# Side-chain substitutions in a minibinder against a ROK family protein

The target is a ROK family protein from Bacillaceae.

Target sequence: MFCFFAEYAPLTTISILTSNGDVKASRKVFVSKETFVNDLTEKMVELSHEQGLYHNDVFAIGVVVDAEEMLGRESQEQLQKDLEASFGFPSVVDSDKDFVQKKLLQNAK

Starting binder sequence: MLKIFEITIPYKGRRRLVIYLALVDKNGNVLGRFLEVFDEKRGRFIYVPKEDKVAYDDAEAVAREVEENQ

Here is the predicted structure of the unmutated complex.
């Protein structure tokens, strides 16, 4: 059981985490802010397939970003809804990395 | 948006259960395609390489038919 994790920056770090928070895989990718959700979805699914995972092996995604300031979006809640619609599972969005990781791993148990 | 289809296609000489994932934009344009096939010997799904265009095209065709019949 795994989750997706992303830390937004000009070069975004994407990761696949175990239920204990250990990093299974990680890489840096370019993700456009205008197409953020679609780019992130594509890159995360690609990474998961390279790791031998399929769509049911992943239960949630956490994204470290200030949605309003960094992406120009109306709210974190709207970004959460867009991520959930795109991935088909729950999302956690916050600018605080530790908060995202904590909430994400709480959902794993 | 990732649209997920659980469908059957001909694959490596048999009809196989696959999971087809289509990443679409808000206008319905397909931005990316992903395909997973159940591997009976390993007892799990595995990723189908993108070089297998016949499998991807077959999955896309079946997925389009499923949507048209809704």
């Amino acid at each position: 059981m795994f989750c997706f994790f992303a830390e937004y920056a000009p070069l975004t770090t994407i990761s696949i985490l175990t239920s204990n928070g250990d990093v299974k895989a990680s890489r840096k990718v370019f993700v456009s802010k205008e197409t953020f959700v679609n780019d992130l979805t594509e890159k995360m699914v690609e990474l998961s397939h390279e790791q031998g995972l399929y769509h049911n092996d992943v239960f949630a995604i956490g994204v470290v970003v200030d949605a309003e300031e960094m992406l120009g979006r109306e709210s974190q809640e709207q970004l959460q809804k867009d991520l959930e619609a795109s991935f088909g599972f729950p999302s956690v969005v916050d600018s605080d990395k530790d908060f995202v990781q904590k909430k994400l791993l709480q959902n794993a148990k | 948006m990732l649209k997920i289809f659980e469908i059957t296609i001909p694959y490596k000489g048999r009809r196989r259960l696959v999971i087809y994932l289509a990443l679409v934009d808000k206008n319905g344009n397909v931005l990316g395609r992903f395909l997973e096939v159940f591997d009976e010997k390993r007892g799990r799904f595995i990723y189908v390489p993108k070089e297998d265009k016949v499998a991807y095209d077959d999955a896309e065709a079946v997925a389009r038919e499923v949507e048209e019949n809704q």

Every structure and binding outcome described here is predicted by computation, not measured.

## Binder strands facing the target's helices

The first candidate, L2R+E36Y, is predicted to destabilize the complex severely relative to its parent, the starting design. In the parent, binder Leu2 rests against target Thr41 and forms a backbone-to-backbone hydrogen bond with target Ser86, while binder Glu36 hydrogen-bonds to target His49 and His55. The candidate has no reliable pose, and the cost of a charge at position 2 cannot be separated from that of losing the carboxylate at 36.

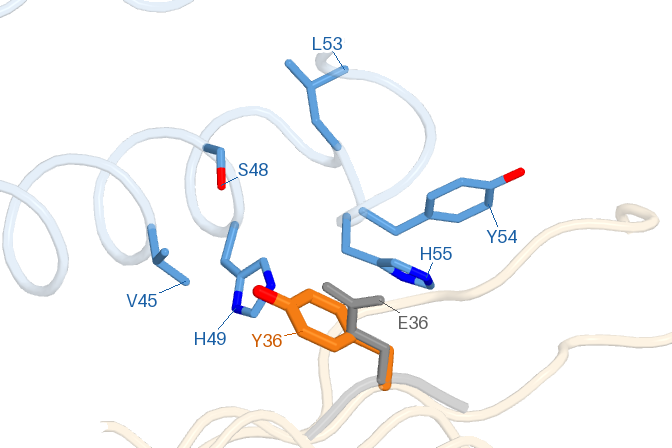
E36Y laid onto the parent's pose, with the old side chain in gray, the new one in orange and target residues, including His49, Tyr54 and His55, in blue. In every panel, a dashed line is a polar contact in that particular model; only those that persist from model to model count as bonds in the text.

L2V is predicted to destabilize the complex. Valine remains hydrophobic but is shorter than leucine and branches closer to the backbone, so it may not reach target Thr41 as well from the first strand. This is an inference, since the binder cannot be placed with confidence.

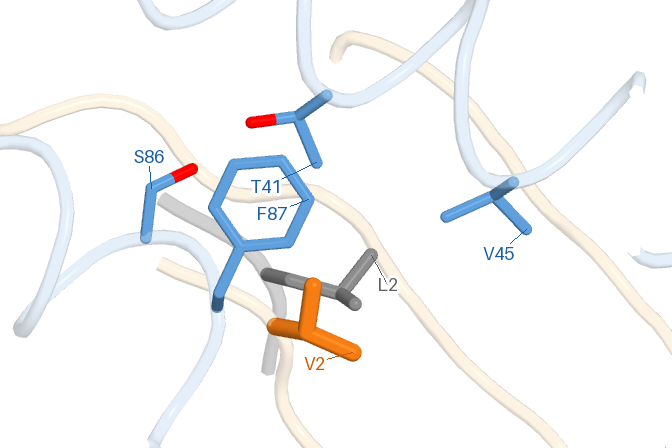
L2V beside target Thr41, Val45, Ser86 and Phe87.

For L23F+E36I, the prediction is a large destabilization. Binder Leu23, on the second strand, lies against target Thr41 and Glu42, where a phenyl ring may be too bulky. Isoleucine at 36 cannot reproduce the glutamate's side-chain hydrogen bonds. No dependable pose emerges, and either substitution could be responsible.

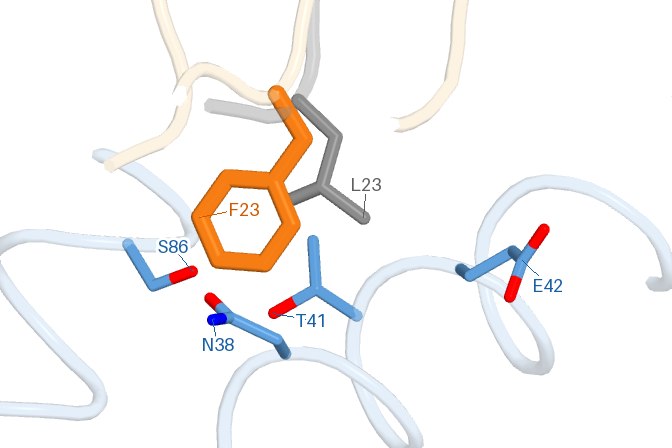
L23F laid onto the parent's pose, near target Asn38, Thr41, Glu42 and Ser86.

L23S is predicted to make the complex less stable. The candidate's placement is uncertain, but a small polar serine probably cannot cover the surface of target Thr41 and Glu42 that leucine does. Even polar residues like these have carbon atoms against which a hydrophobic side chain can pack.

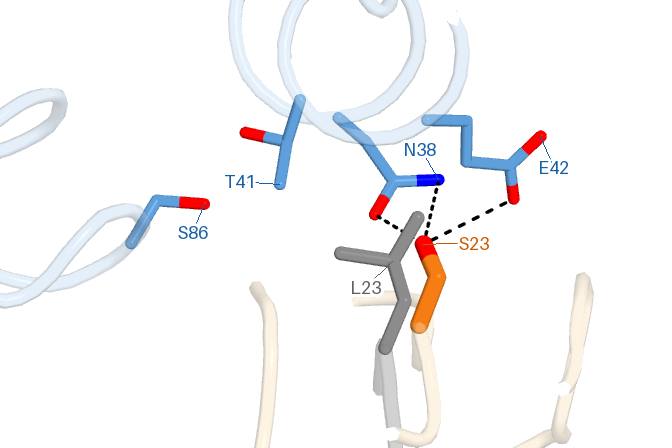
L23S with target Asn38, Thr41, Glu42 and Ser86.

G32R+I46Y is predicted to stabilize the complex and becomes the parent. Neither original binder residue makes a steady target contact. Arg32, on the third strand, now lies along target Glu42 and forms salt bridges with Glu42 and Glu46, a helical turn apart, whereas binder Tyr46 only grazes target Tyr54. Target Asn38 trades its contact with binder Leu31 for a backbone hydrogen bond from binder Val24, and binder Phe34 loses contact with target Glu46. Charge pairing is a plausible source of the gain, although this candidate does not separate the substitutions.

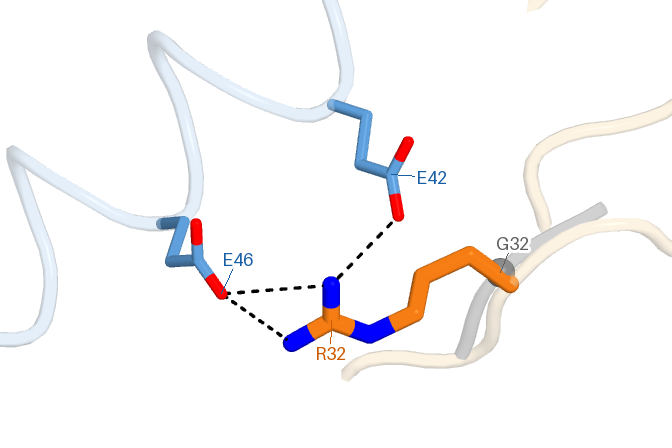
G32R beside target Glu42 and Glu46.

## The target's Tyr54–Asn56 loop and the adjoining helix

I19A is predicted to stabilize the complex strongly and is carried forward. In the parent, binder Ile19 only brushes target His55 and Asn56, yet the smaller alanine packs against His55. Binder Glu6 gains a hydrogen bond to the same histidine, the binder's Leu31 and Phe34 recover their lost contacts, and its Val24 hydrogen bond disappears. Removing bulk from the second strand appears to let the target loop settle against the binder's sheet.

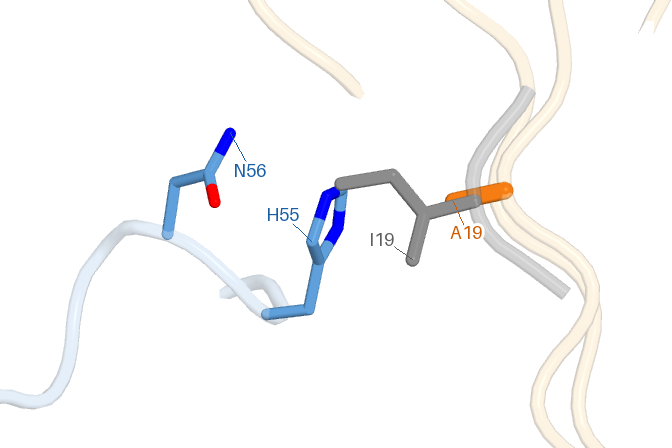
I19A next to target His55 and Asn56.

M1Q+F34V is predicted to destabilize the complex greatly. In the parent, binder Met1 touches target Ser86 and makes a backbone hydrogen bond to target Asn38, while binder Phe34 spans Glu42, Val45, Glu46 and His49 on the target helix. Valine is unlikely to cover so broad a surface, but there is no trustworthy pose, and a contribution from M1Q cannot be excluded.

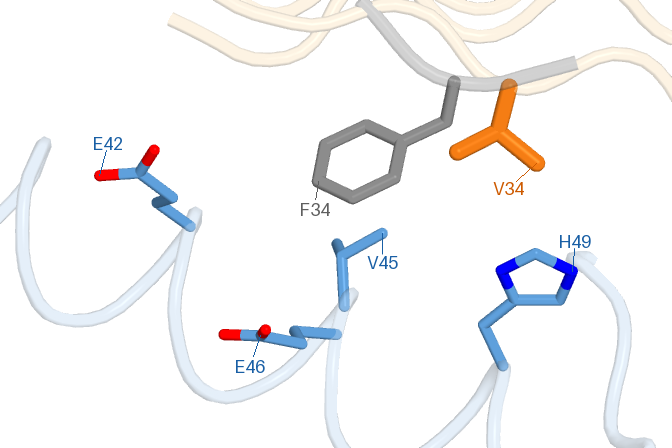
F34V with target Glu42, Val45, Glu46 and His49.

With F45H, the complex is predicted to lose stability. Binder Phe45, on the fourth strand, contacts target Tyr54 and His55. Histidine stays against Tyr54 and adds a backbone hydrogen bond to it, but neither it nor binder Ala19 packs against His55. The smaller, more polar ring seems to support the loop less well.

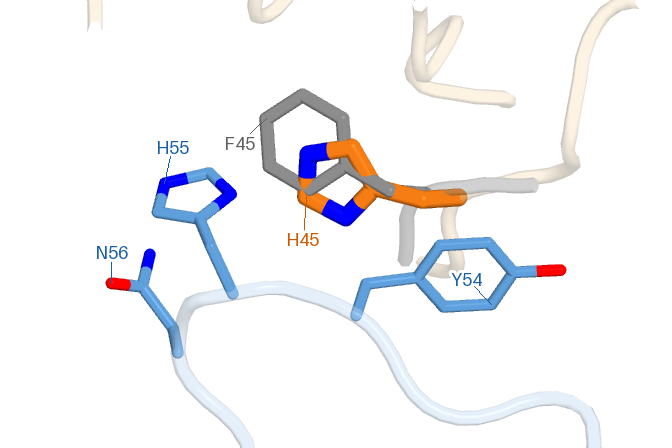
F45H near target Tyr54, His55 and Asn56.

F45M is predicted to destabilize the complex sharply. Like histidine, methionine contacts target Tyr54 and makes a backbone hydrogen bond to it, while binder positions 45 and 19 both lose target His55. The contacts do not explain the larger penalty, though a flexible chain may replace a flat ring less well than another ring does.

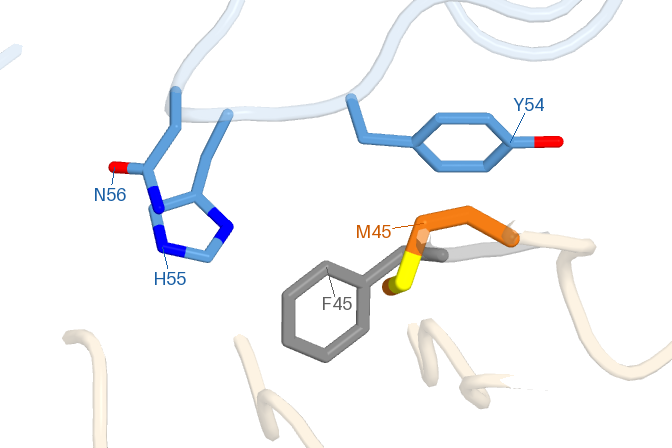
F45M near target Tyr54, His55 and Asn56.

A large destabilization is predicted for E36S+Y47Q. Both parent residues engage target His49, binder Glu36 through hydrogen bonding and packing, and binder Tyr47 through packing alone. Serine is probably too short to bridge target His49 and His55, and glutamine lacks tyrosine's aromatic face. The candidate cannot be positioned reliably, and the share of each substitution is unknown.

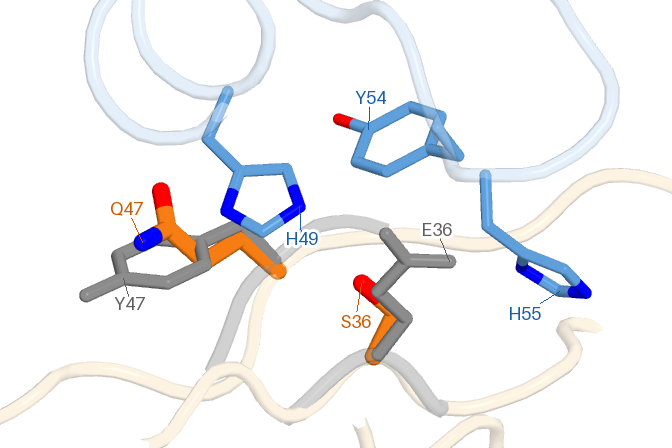
E36S+Y47Q laid onto the parent's pose, with target His49, Tyr54 and His55.

F45W is predicted to stabilize the complex, and this candidate becomes the parent. Binder Trp45 contacts target Tyr54 and His55, just as phenylalanine does. With the partners unchanged, the gain may come from the larger indole ring covering them more fully, a reading consistent with the poorer results for histidine and methionine.

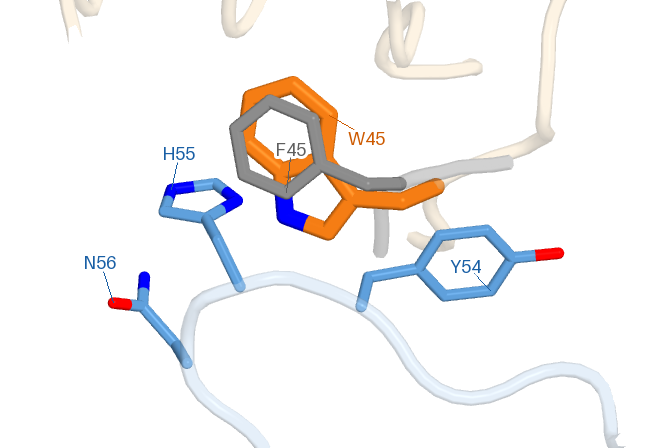
F45W near target Tyr54, His55 and Asn56.

## The binder's first and fourth strands

E6L leaves the predicted stability essentially unchanged, so the parent keeps Glu6. The glutamate hydrogen-bonds to target His55 and packs against it, whereas leucine makes only marginal contact. This hydrogen bond apparently contributes little overall, perhaps because water competes for the same groups.

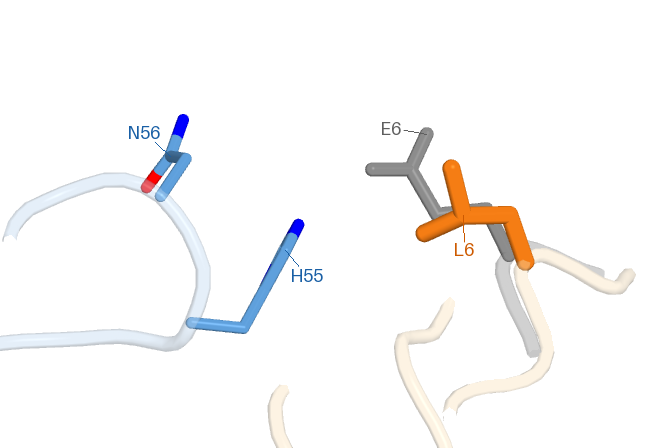
E6L beside target His55 and Asn56.

L2S is predicted to destabilize the complex severely. Binder Ser2 hydrogen-bonds to target Asn38 but gives up leucine's packing against target Thr41 and its backbone pairing with target Ser86. New backbone hydrogen bonds link binder Ile4 to target Ala85 and binder Val24 to target Asn38. Meanwhile, binder Met1 loses its bond to Asn38, and binder Ile4 and Leu21 come away from target His55. Taken with L2V, this suggests that leucine's hydrophobic reach holds the first strand in position, and that the new polar contacts cannot compensate.

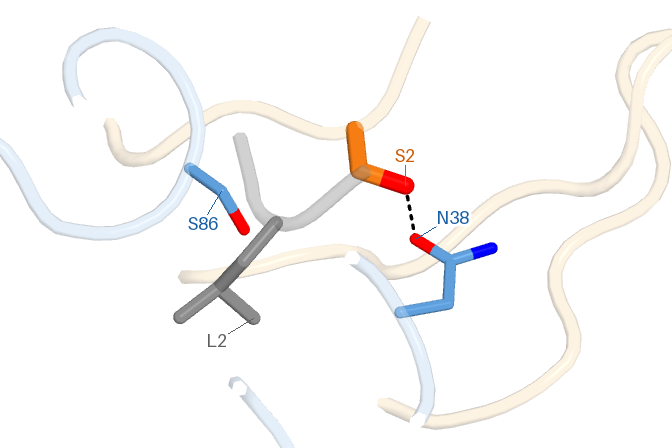
L2S near target Asn38 and Ser86, with the parent binder laid onto the candidate's pose.

Y46I, which restores the starting residue, is predicted neither to stabilize nor to destabilize the complex appreciably, and Tyr46 is retained. Either binder side chain makes only glancing contact with target Tyr54. This indifference points to Arg32 as the likely source of the gain from G32R+I46Y.

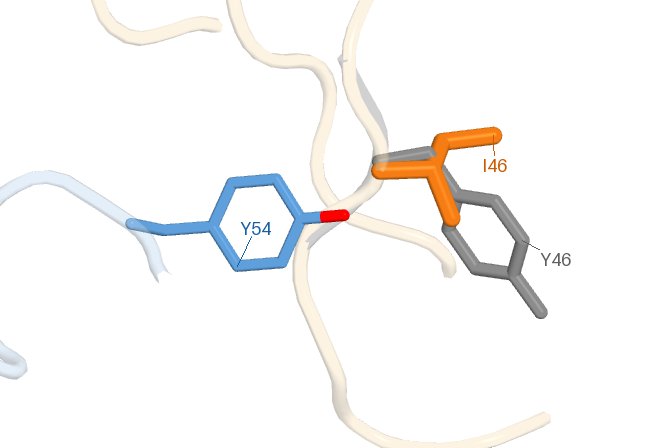
Y46I next to target Tyr54.

## Polar contacts and packing from target Glu42 to Asn56

E36N is predicted to destabilize the complex strongly. Binder Glu36 hydrogen-bonds to target His49 and to both the side chain and backbone of target His55, while packing against these residues and Tyr54. Asparagine keeps only the Tyr54 contact. The binder also loses the Glu6 hydrogen bond and Ala19 packing at His55, as well as the Met1 bond to target Asn38. A shorter, neutral amide apparently cannot link the target's helix and loop, which may also help explain the earlier paired substitutions involving position 36.

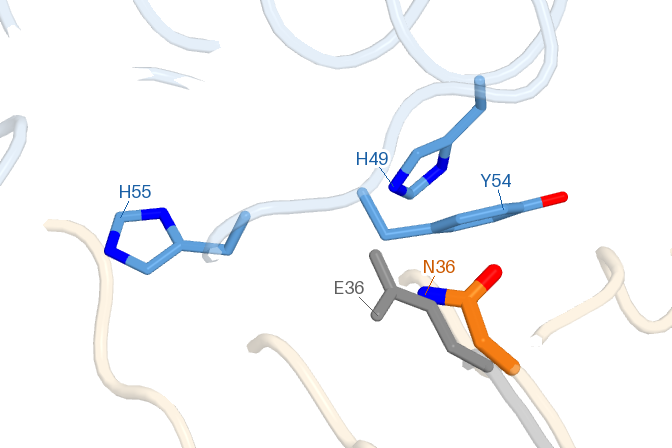
E36N with target His49, Tyr54 and His55.

The candidate R32D+W45F is predicted to destabilize the complex. Binder Asp32 still touches target Glu42, but it places a negative charge near Glu42 and Glu46 where arginine forms salt bridges. Binder Phe45 keeps the contacts with target Tyr54 and His55. Repulsion is a reasonable contributor, but W45F reverses a favorable substitution and could account for the loss by itself.

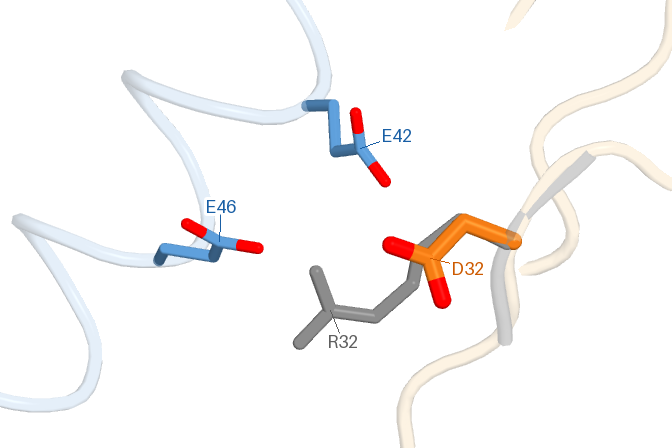
R32D beside target Glu42 and Glu46.

A19Q brings a large predicted destabilization. Binder Gln19 only skims target His55 and Asn56, much as isoleucine does. His55 also loses its hydrogen bonds with binder Glu6 and, through its side chain, with binder Glu36, along with its packing against binder Leu21. Because both a polar and a hydrophobic larger residue fare much worse than alanine, size is the probable constraint.

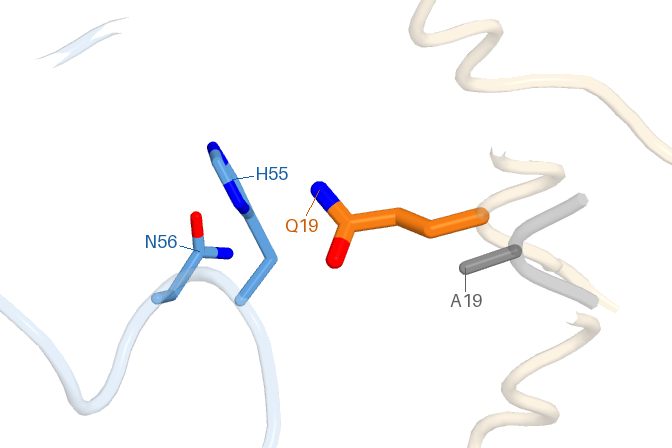
A19Q next to target His55 and Asn56.

W45L is predicted to destabilize the complex greatly. Where binder Trp45 lies against target Tyr54 and His55, leucine scarcely reaches Tyr54, and binder Ala19 and Leu21 lose contact with His55 as well. As with methionine, hydrophobicity without a broad aromatic face seems insufficient to hold the loop.

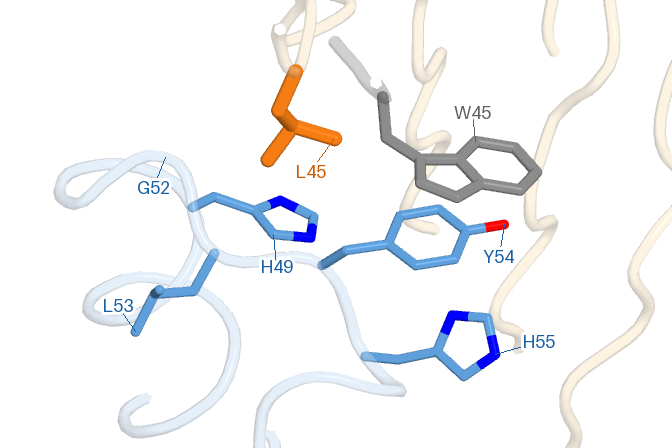
W45L with target His49, Gly52, Leu53, Tyr54 and His55.

## The interface as a whole

The best design carries I19A+G32R+F45W+I46Y. Its complex is predicted to be far more stable than that of the starting design, and its interface is modelled with confidence.

Final binder sequence: MLKIFEITIPYKGRRRLVAYLALVDKNGNVLRRFLEVFDEKRGRWYYVPKEDKVAYDDAEAVAREVEENQ

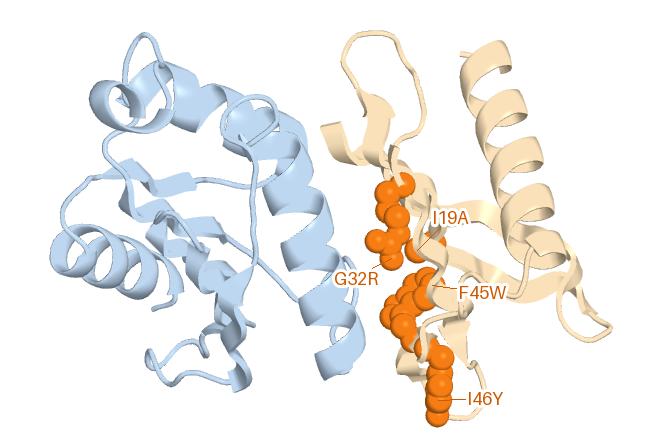
The whole final complex, with the target in pale blue, the binder in pale orange and side chains that differ from the start as orange spheres.

At the target loop, the predictions favor a binder that fits closely around His55. This calls for glutamate at binder position 36 to bridge target His49 and His55, a residue as small as alanine at 19, and a large aromatic ring at 45 to cover target Tyr54 and His55, with tryptophan the best of those tried.

Along the target helices, they favor leucines at binder positions 2 and 23 against target Thr41, and probably arginine at 32 opposite target Glu42 and Glu46. Binder Phe34 and Tyr47, which both contact target His49, are reasonable to keep, although neither is tested alone. Binder positions 6 and 46 tolerate the alternatives examined.

The predictions argue against added bulk at binder position 19, shorter or polar replacements for the leucines at 2 and 23, loss of the glutamate at 36, and a small ring or nonaromatic side chain at 45. With less certainty, they also disfavor a negative charge at 32.